# Editing a nanobody against a YlxR domain-containing protein

The target was a YlxR domain-containing protein.

Target sequence: MAKKTRKVPLRKCIITNEMKPKQSLIRIVKTKEGDVFVDPTGKKNGRGAYVSVDHTIVEKAEKSRAIERHFQVDDIQQVYQDLLKVVKGESIE

Starting nanobody (VHH), numbered sequentially along the chain: QLQLVESGGGLVQAGGSMRLSCAASRNTYGYVIGWHRQAPGKQRELVAKILLRLPDYADSVKGRFTISRDNTKNTVYLQMNSLKVEDTAVYYCAAFISYKKETYWGQGTQVTVSS

Predicted structure:
Amino acid sequence: MAKKTRKVPLRKCIITNEMKPKQSLIRIVKTKEGDVFVDPTGKKNGRGAYVSVDHTIVEKAEKSRAIERHFQVDDIQQVYQDLLKVVKGESIE
Amino acid sequence: QLQLVESGGGLVQAGGSMRLSCAASRNTYGYVIGWHRQAPGKQRELVAKILLRLPDYADSVKGRFTISRDNTKNTVYLQMNSLKVEDTAVYYCAAFISYKKETYWGQGTQVTVSS
């Protein structure tokens, strides 16, 4: 019996290019001021990018500098560290 | 070591409501958190789960139960409405940690629905 699911907006994982419900993806936000950070609520103001909750995908993103290319930024090592913490269930503060 | 503690169970009349809580000893945001239940003589079954912000439900509880998460308290809730006698069971909180391929379980909380 198929589960009835509410229609949920889909977003692309920027690493795999797969479309998934945005609520199942980790949101990274770039603010108008140019700051980039992990947004656990999904509600912070700014341009969003989405990444799968997957250790291997996050490591691939870091090695390839995918988030830097996506947002056209540098100096975001903390973002990759925070993504790994989310995947591992650690605090990101 | 991740610890999960359920609370909020008890006795409730059919048609009533009850909220269960699953308090975790640390952040579980990237884990799949689920509520399972086991009625006497039955196998344990998944009731609801949540990954990040995305809930998912067994057909038997859709529209009656709501899973939600408060990451500031490391707590996941199960709001149970329109309760039926067949919802009577021990309810267990579980956390699945994908990269370790491990599941952690709480001790369970009894929910009894009387007619």

All structures and outcomes described here were computed, and none was measured.

## Design 1: L51E, D56Y and Y99I

In the binder's CDR2, Leu51 only grazed target Gln23 and Ser24, and Asp56 had no steady contact. In CDR3, Tyr99 lay against target Lys88. Together, the three edits appeared highly beneficial to predicted binding, and this design replaced the starting nanobody as the reference, the best design so far and the basis for further edits.

Ile99 touched target His55 and Lys88, while Glu51 stayed marginal and Tyr56 made no steady contact. Binder Arg53 reached target Gly42, but binder Asn27 lost target Glu90, and binder Tyr31 lost its packing and hydrogen bond with target Lys88. These contacts did not explain so large a gain, nor single out one edit.

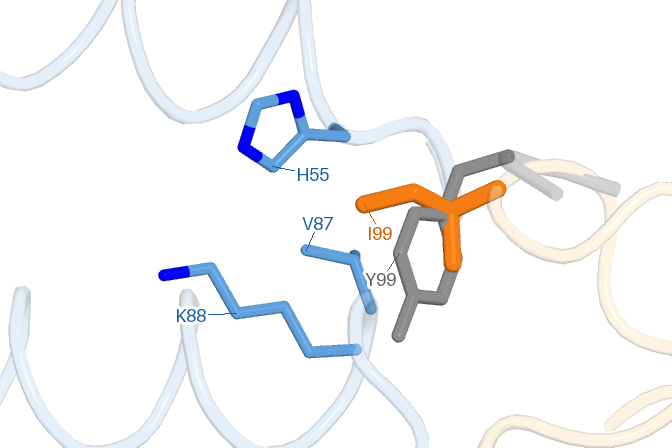
Y99I, with the old side chain in gray, the new one in orange and target His55, Val87 and Lys88 in blue. Here and below, any dashes link polar atoms that lie close in one sampled model; the discussion ignores those that don't recur across predictions.

## Design 2: L54G and Y56F

Leu54 in CDR2 rested on target Pro21, Gln23 and Ser24 and shared a backbone hydrogen bond with Gln23; binder Tyr56 had no steady partner. The predicted affinity with these edits trailed far behind that of the reference, which was kept.

The variant could not be placed reliably on the target. Glycine removes a hydrophobic side chain and loosens the backbone, a plausible cause, although the lost hydroxyl at position 56 may also have mattered.

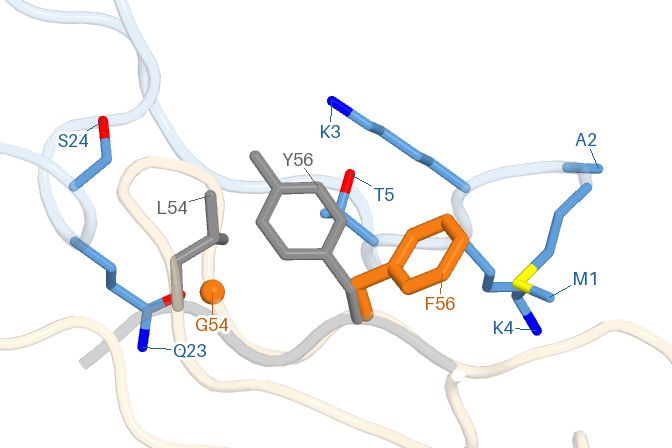
L54G and Y56F overlaid on the reference pose, near target Met1 to Thr5, Gln23 and Ser24.

## Design 3: R53L and L54T

Arg53 in CDR2 hydrogen-bonded to the backbone of target Lys22, Gln23 and Leu25 and touched Gln23, Thr41 and Gly42. Its neighbor Leu54 covered the patch around target Pro21. On this prediction, the two edits would make binding much weaker, and neither was carried forward.

No dependable complex emerged. A leucine side chain cannot donate arginine's hydrogen bonds, and threonine offers less nonpolar surface than leucine, so either edit could have been responsible.

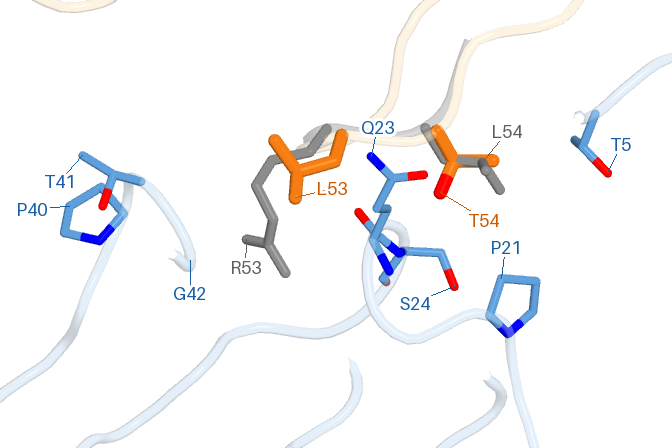
R53L and L54T overlaid on the reference pose, with target Pro21, Gln23, Ser24, Thr41 and Gly42.

## Design 4: Y29N

Tyr29 in CDR1 lay against target Pro40 and Val86 and hydrogen-bonded to the Pro40 backbone. As far as predicted binding went, Y29N was severely detrimental, and the reference stood.

The binding geometry became uncertain. Asparagine can form hydrogen bonds, but it probably lacked both the reach of tyrosine and the flat ring that suits packing against proline.

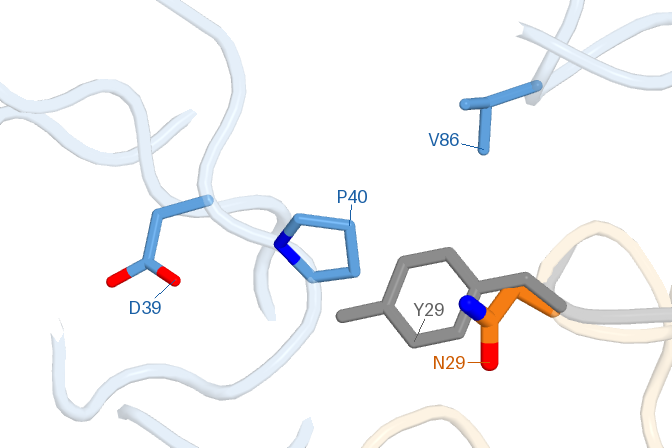
Y29N overlaid on the reference pose, beside target Asp39, Pro40 and Val86.

## Design 5: G30Y

Gly30 in CDR1 made only glancing contact with target Val53 and Val86. Modeling suggested that, upon G30Y, the binder lost affinity, so glycine stayed.

Tyr30 reached target Ile26, Val86, Gly89 and Glu90, but the binder shifted. Its Glu51 gained target Ser24, its Asn27 and Tyr29 lost target Ser91 and Val86 respectively, and its Arg53 traded a hydrogen bond to target Leu25 for one to Pro40. Making room for the ring seemed to cost more than the new contacts returned.

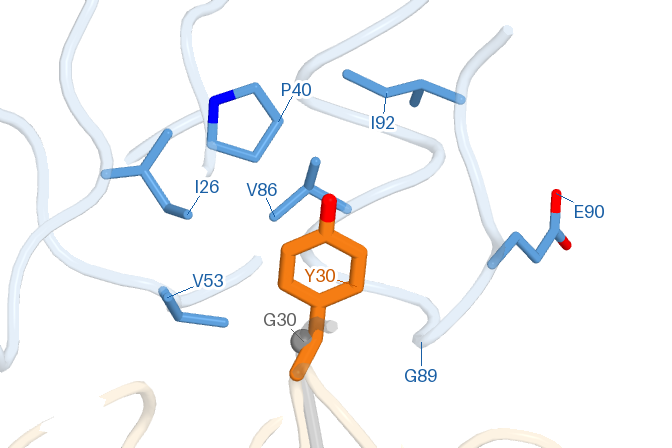
G30Y among target Ile26, Val86, Gly89 and Glu90.

## Design 6: R26F, G30I and I99N

In CDR1, Arg26 brushed target Gly89, and Gly30 brushed target Val53 and Val86. Ile99 in CDR3 leaned on target His55 and Lys88. The combination appeared very detrimental to predicted binding and was set aside.

No reliable contacts could be assigned. Isoleucine may have crowded position 30, and polar asparagine may have packed poorly at 99, but the three effects could not be separated.

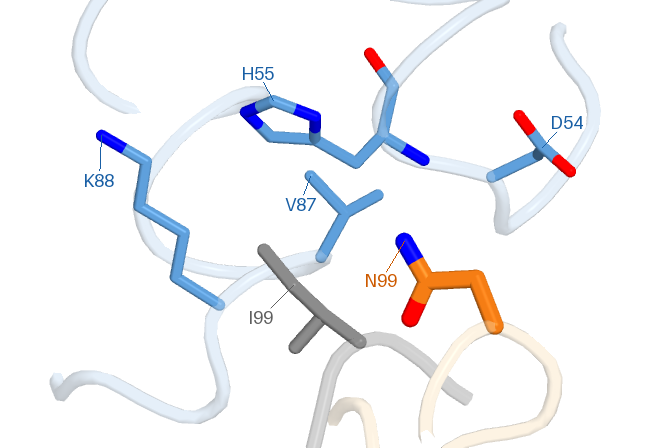
I99N overlaid on the reference pose, near target His55, Val87 and Lys88.

## Design 7: P55L

Pro55 in CDR2 made no lasting contact with the target. The computed affinity conferred by P55L fell far below that of the reference, and proline was retained.

The model gave no trustworthy arrangement, and lost side-chain contacts could not account for this. Because proline restricts the backbone, it may have held binder residues 52 to 54 in a suitable shape.

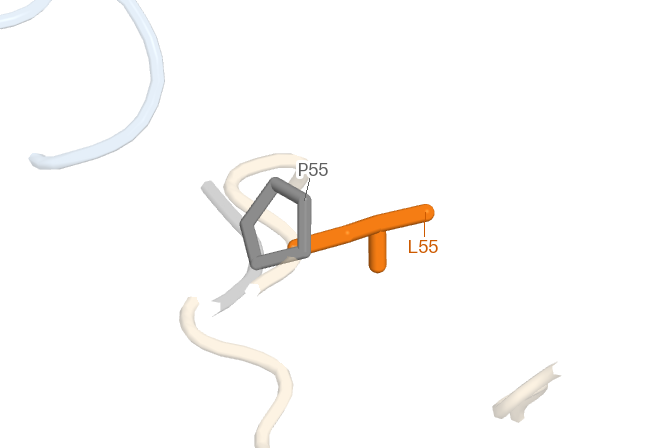
P55L, with no target residue close enough to be drawn.

## Design 8: L54E

This edit changed only Leu54, the CDR2 residue covering target Pro21, Gln23 and Ser24. On this prediction, L54E would make binding far weaker, so the reference was unchanged.

The variant had no well-defined position on the target. The patch probably favored a nonpolar partner, since burying a carboxylate without a compensating charge carries a high cost in lost hydration.

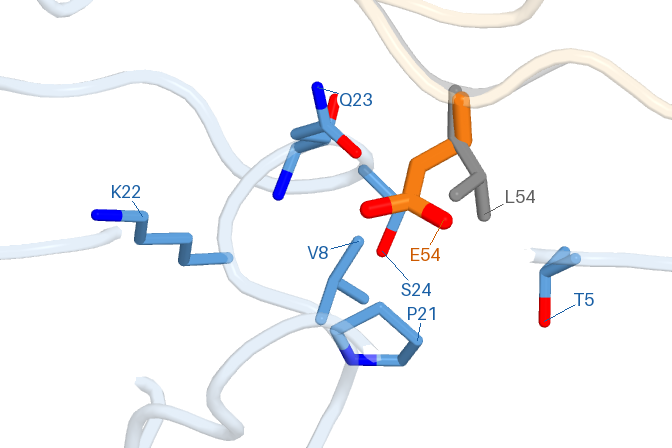
L54E overlaid on the reference pose, with target Val8 and Pro21 to Ser24.

## Design 9: N27W

Asn27 in CDR1 touched Ser91 in the target's C-terminal loop. As far as modeled binding went, N27W was beneficial, and this design became the reference.

Trp27 kept target Ser91 and added Pro40 and Ile92, although binder Tyr29 lost its contact with target Val86. The broad indole ring likely helped by bridging nonpolar side chains from two separate target loops.

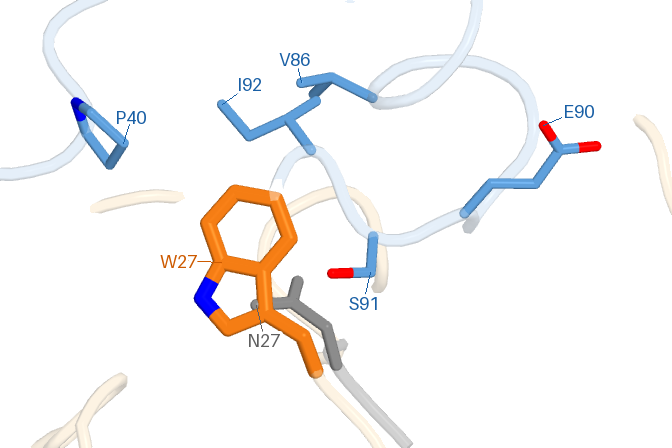
N27W with target Pro40, Ser91 and Ile92.

## Design 10: L52A

Leu52 in CDR2 nestled against target Ser24, Leu25, Ile26 and Val53. Modeling suggested that the binder lost affinity upon L52A, and the edit was dropped.

Ala52 retained only target Ser24. Its methyl group was apparently too short to reach the hydrophobic residues that leucine had shielded from water.

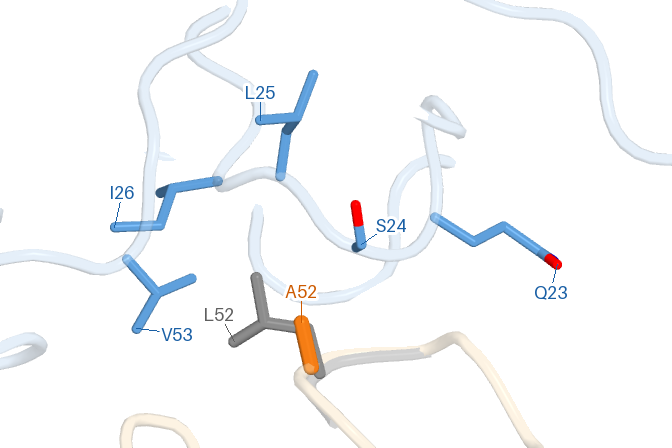
L52A with target Ser24, Leu25, Ile26 and Val53.

## Design 11: Y29N, Y31R and L52V

In CDR1, Tyr29 packed against and hydrogen-bonded to target Pro40, and Tyr31 lay on target Gly89. Leu52 in CDR2 met the hydrophobic patch around target Ile26. These edits appeared strongly detrimental to computed binding, and none was kept.

The complex could not be modeled with confidence. Y29N had been very damaging alone and might have sufficed here, which left the effects of Arg31 and the shorter Val52 unresolved.

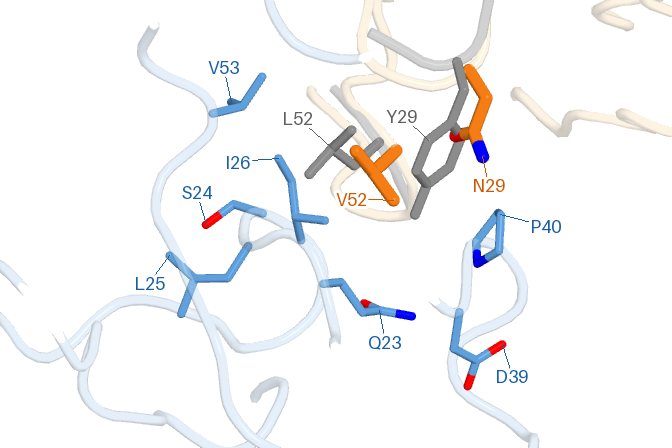
L52V and Y29N overlaid on the reference pose, near target Leu25, Ile26, Pro40 and Val53.

## Design 12: L54F and I99Y

Leu54 in CDR2 contacted target Pro21, Gln23 and Ser24, while Ile99 in CDR3 contacted target His55 and Lys88. The predicted affinity conferred by the pair exceeded that of the reference, and both edits were carried into a new reference.

Phe54 preserved leucine's contacts, including the backbone hydrogen bond with target Gln23, and extended to target Val8. Binder Tyr99 had the same partners as isoleucine, and binder Arg53 lost its hydrogen bond to target Leu25. Wider nonpolar coverage by Phe54 was a plausible explanation, but neither edit was tested alone.

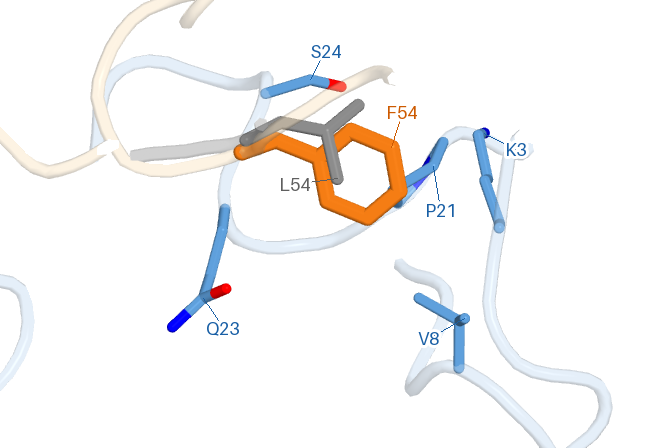
L54F with target Val8, Pro21, Gln23 and Ser24.

## Design 13: G30V, L52S and F54K

Gly30 in CDR1 skimmed target Val53 and Val86. In CDR2, Leu52 covered target Ser24 to Ile26 and Val53, and Phe54 covered the patch around target Val8 and Pro21. On this prediction, the edits would weaken binding greatly, and the reference remained.

No credible binding mode was obtained. The design combined likely liabilities of unknown relative weight: added bulk at 30, a small polar residue at 52 and a charge at 54.

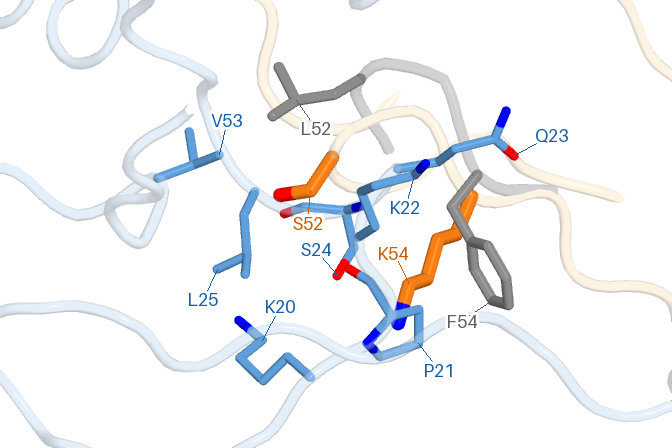
L52S and F54K overlaid on the reference pose, with target Lys20 to Leu25 and Val53.

## Design 14: Y56R, Y57G and Y99D

In CDR2, Tyr56 grazed target Ser24, and Tyr57 had no steady contact. Tyr99 in CDR3 rested on His55 and Lys88, both in target helices. As far as predicted binding went, the set was highly detrimental and was discarded.

The binder's placement was unreliable. Aspartate might seem a natural partner for target Lys88, but it gives up the ring's packing surface. The CDR2 edits could equally have disturbed their own loop.

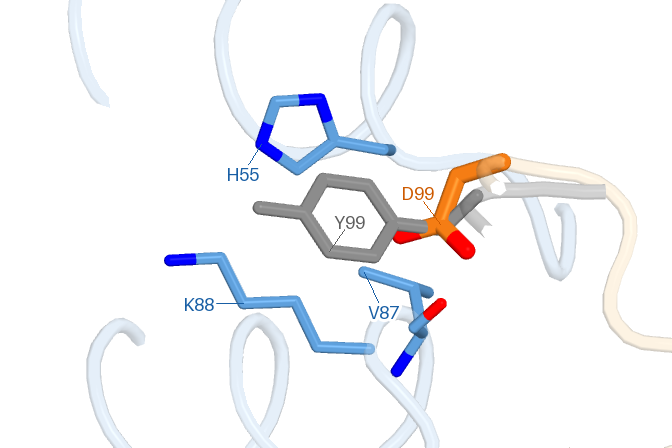
Y99D overlaid on the reference pose, beside target His55, Val87 and Lys88.

## Design 15: W27F and Y29V

Both CDR1 rings lay on target Pro40, with Trp27 also touching target Ser91 and Ile92 and Tyr29 bonding to the Pro40 backbone. Modeling suggested that the binder lost a great deal of affinity upon these edits, so neither was adopted.

The binder moved: Phe27 touched only target Gly89, and Val29 scarcely met target Val86 and Gly89. Binder Gly30 and Tyr31 gained hydrogen bonds to target Val86 and Lys88 respectively, but binder Arg53 lost target Gly42, and binder Ile97 lost target Val87 and Lys88. The smaller side chains had probably released an anchor on Pro40.

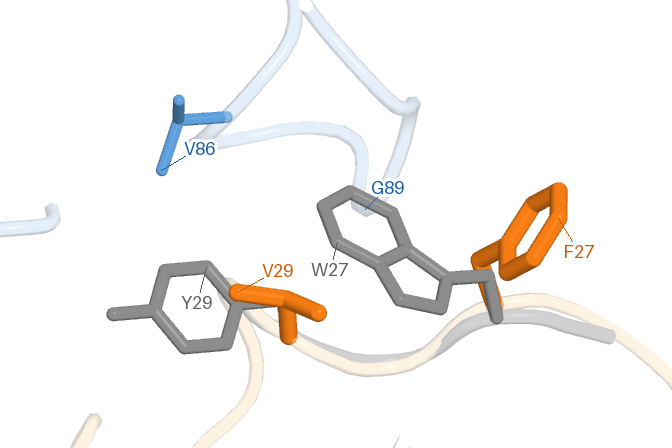
W27F and Y29V near target Val86 and Gly89, with the reference binder overlaid on the new pose.

## Design 16: E51L

Glu51 in CDR2 only lightly touched target Gln23 and Ser24. Restoring the starting leucine appeared very detrimental to predicted binding, and glutamate stayed.

No convincing complex formed in the model. This reversal isolated one edit from design 1 and supported a role for Glu51, although its sparse contacts did not reveal why. A polar residue may have better suited the loop or the edge of the interface.

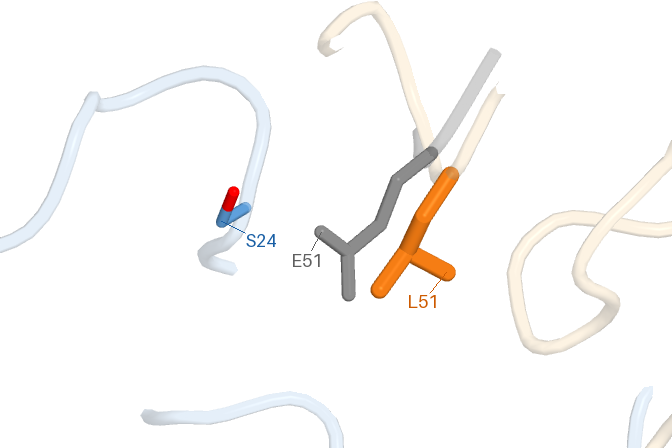
E51L beside target Ser24.

## Design 17: Y57F and Y99M

Tyr57 in CDR2 had no regular target partner, whereas Tyr99 in CDR3 lay against target His55 and Lys88. The modeled affinity with these edits trailed that of the reference by a wide margin, so both tyrosines were retained.

The binding orientation was left uncertain. Flexible methionine may have packed less well than tyrosine or branched isoleucine, or the Tyr57 hydroxyl may have supported the binder's own structure.

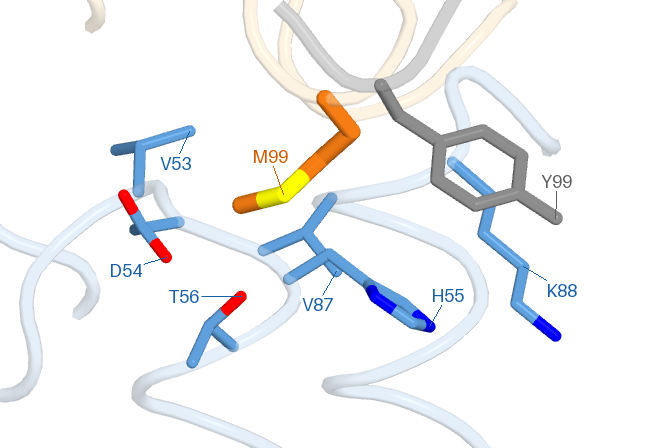
Y99M overlaid on the reference pose, near target His55, Val87 and Lys88.

## Design 18: W27N

Trp27 in CDR1 spanned target Pro40, Ser91 and Ile92. On this prediction, returning to asparagine would make binding much weaker, and the reference held.

The variant found no reliable placement, consistent with the indole acting as an anchor. The loss was larger than the gain in design 9, which hinted that the value of Trp27 depended on the rest of the sequence.

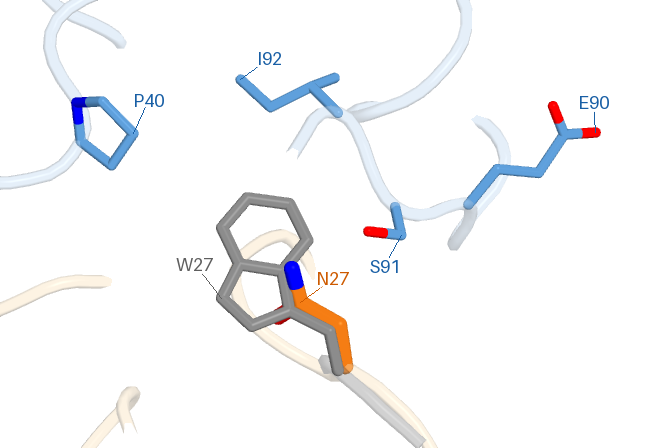
W27N overlaid on the reference pose, with target Pro40, Glu90, Ser91 and Ile92.

## Design 19: Y29F, Y56D and Y99S

One tyrosine changed in each CDR. Tyr29 had packed against and hydrogen-bonded to target Pro40, Tyr56 had brushed target Ser24, and Tyr99 had touched target His55 and Lys88. As far as computed binding went, the edits were severely detrimental and were not kept.

The model yielded no dependable contacts. Phe29 lacked the hydroxyl needed to bond to target Pro40, but losing the rings at 56 and 99 could have mattered as much.

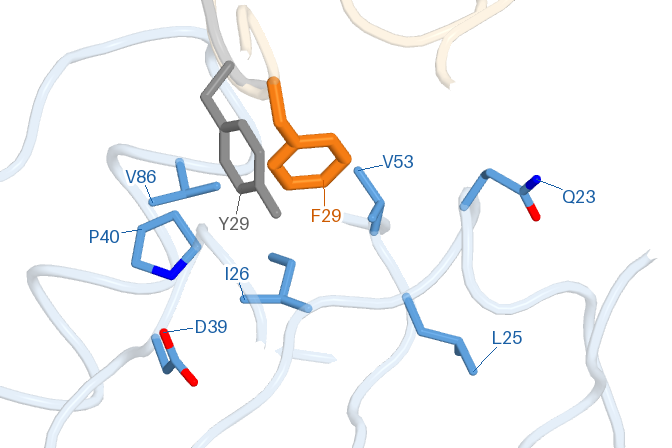
Y29F with target Ile26, Asp39, Pro40 and Val86.

## The resulting nanobody

Design 12 was the best overall. It had a confidently modeled interface and ranked far above the start in predicted binding. It carried N27W, L51E, L54F and D56Y, with position 99 back at its original tyrosine.

Final sequence: QLQLVESGGGLVQAGGSMRLSCAASRWTYGYVIGWHRQAPGKQRELVAKIELRFPYYADSVKGRFTISRDNTKNTVYLQMNSLKVEDTAVYYCAAFISYKKETYWGQGTQVTVSS

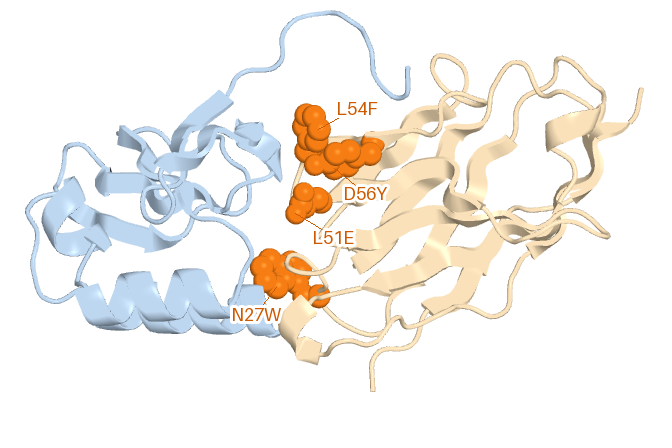
The whole final complex, with the target in pale blue, the binder in pale orange and side chains that differ from the start as orange spheres.

## What this target wants from a binder

In CDR1, the predictions favored large aromatics around target Pro40: tryptophan at 27, reaching target Ser91 and Ile92, and tyrosine at 29, supplying both a ring and a hydrogen bond. Glycine was preferred at 30, and binder Tyr31 covered target Gly89.

In CDR2, they favored leucine at 52 against target Leu25, Ile26 and Val53, and a large hydrophobic residue at 54 over target Pro21. Between them, binder Arg53 hydrogen-bonded to the target backbone. Binder Glu51 and Pro55 mattered despite little or no contact. In CDR3, Ile97 and Tyr99 covered the helical target residues His55, Val87 and Lys88. Binder positions 31, 53, 56, 57 and 99 were changed only in combinations, and 97 never, so their preferences remained less certain.

The predictions argued against shrinking the side chains at binder positions 27, 29 and 52, placing charge at 54, adding bulk at 30, or putting leucine at 51 or 55.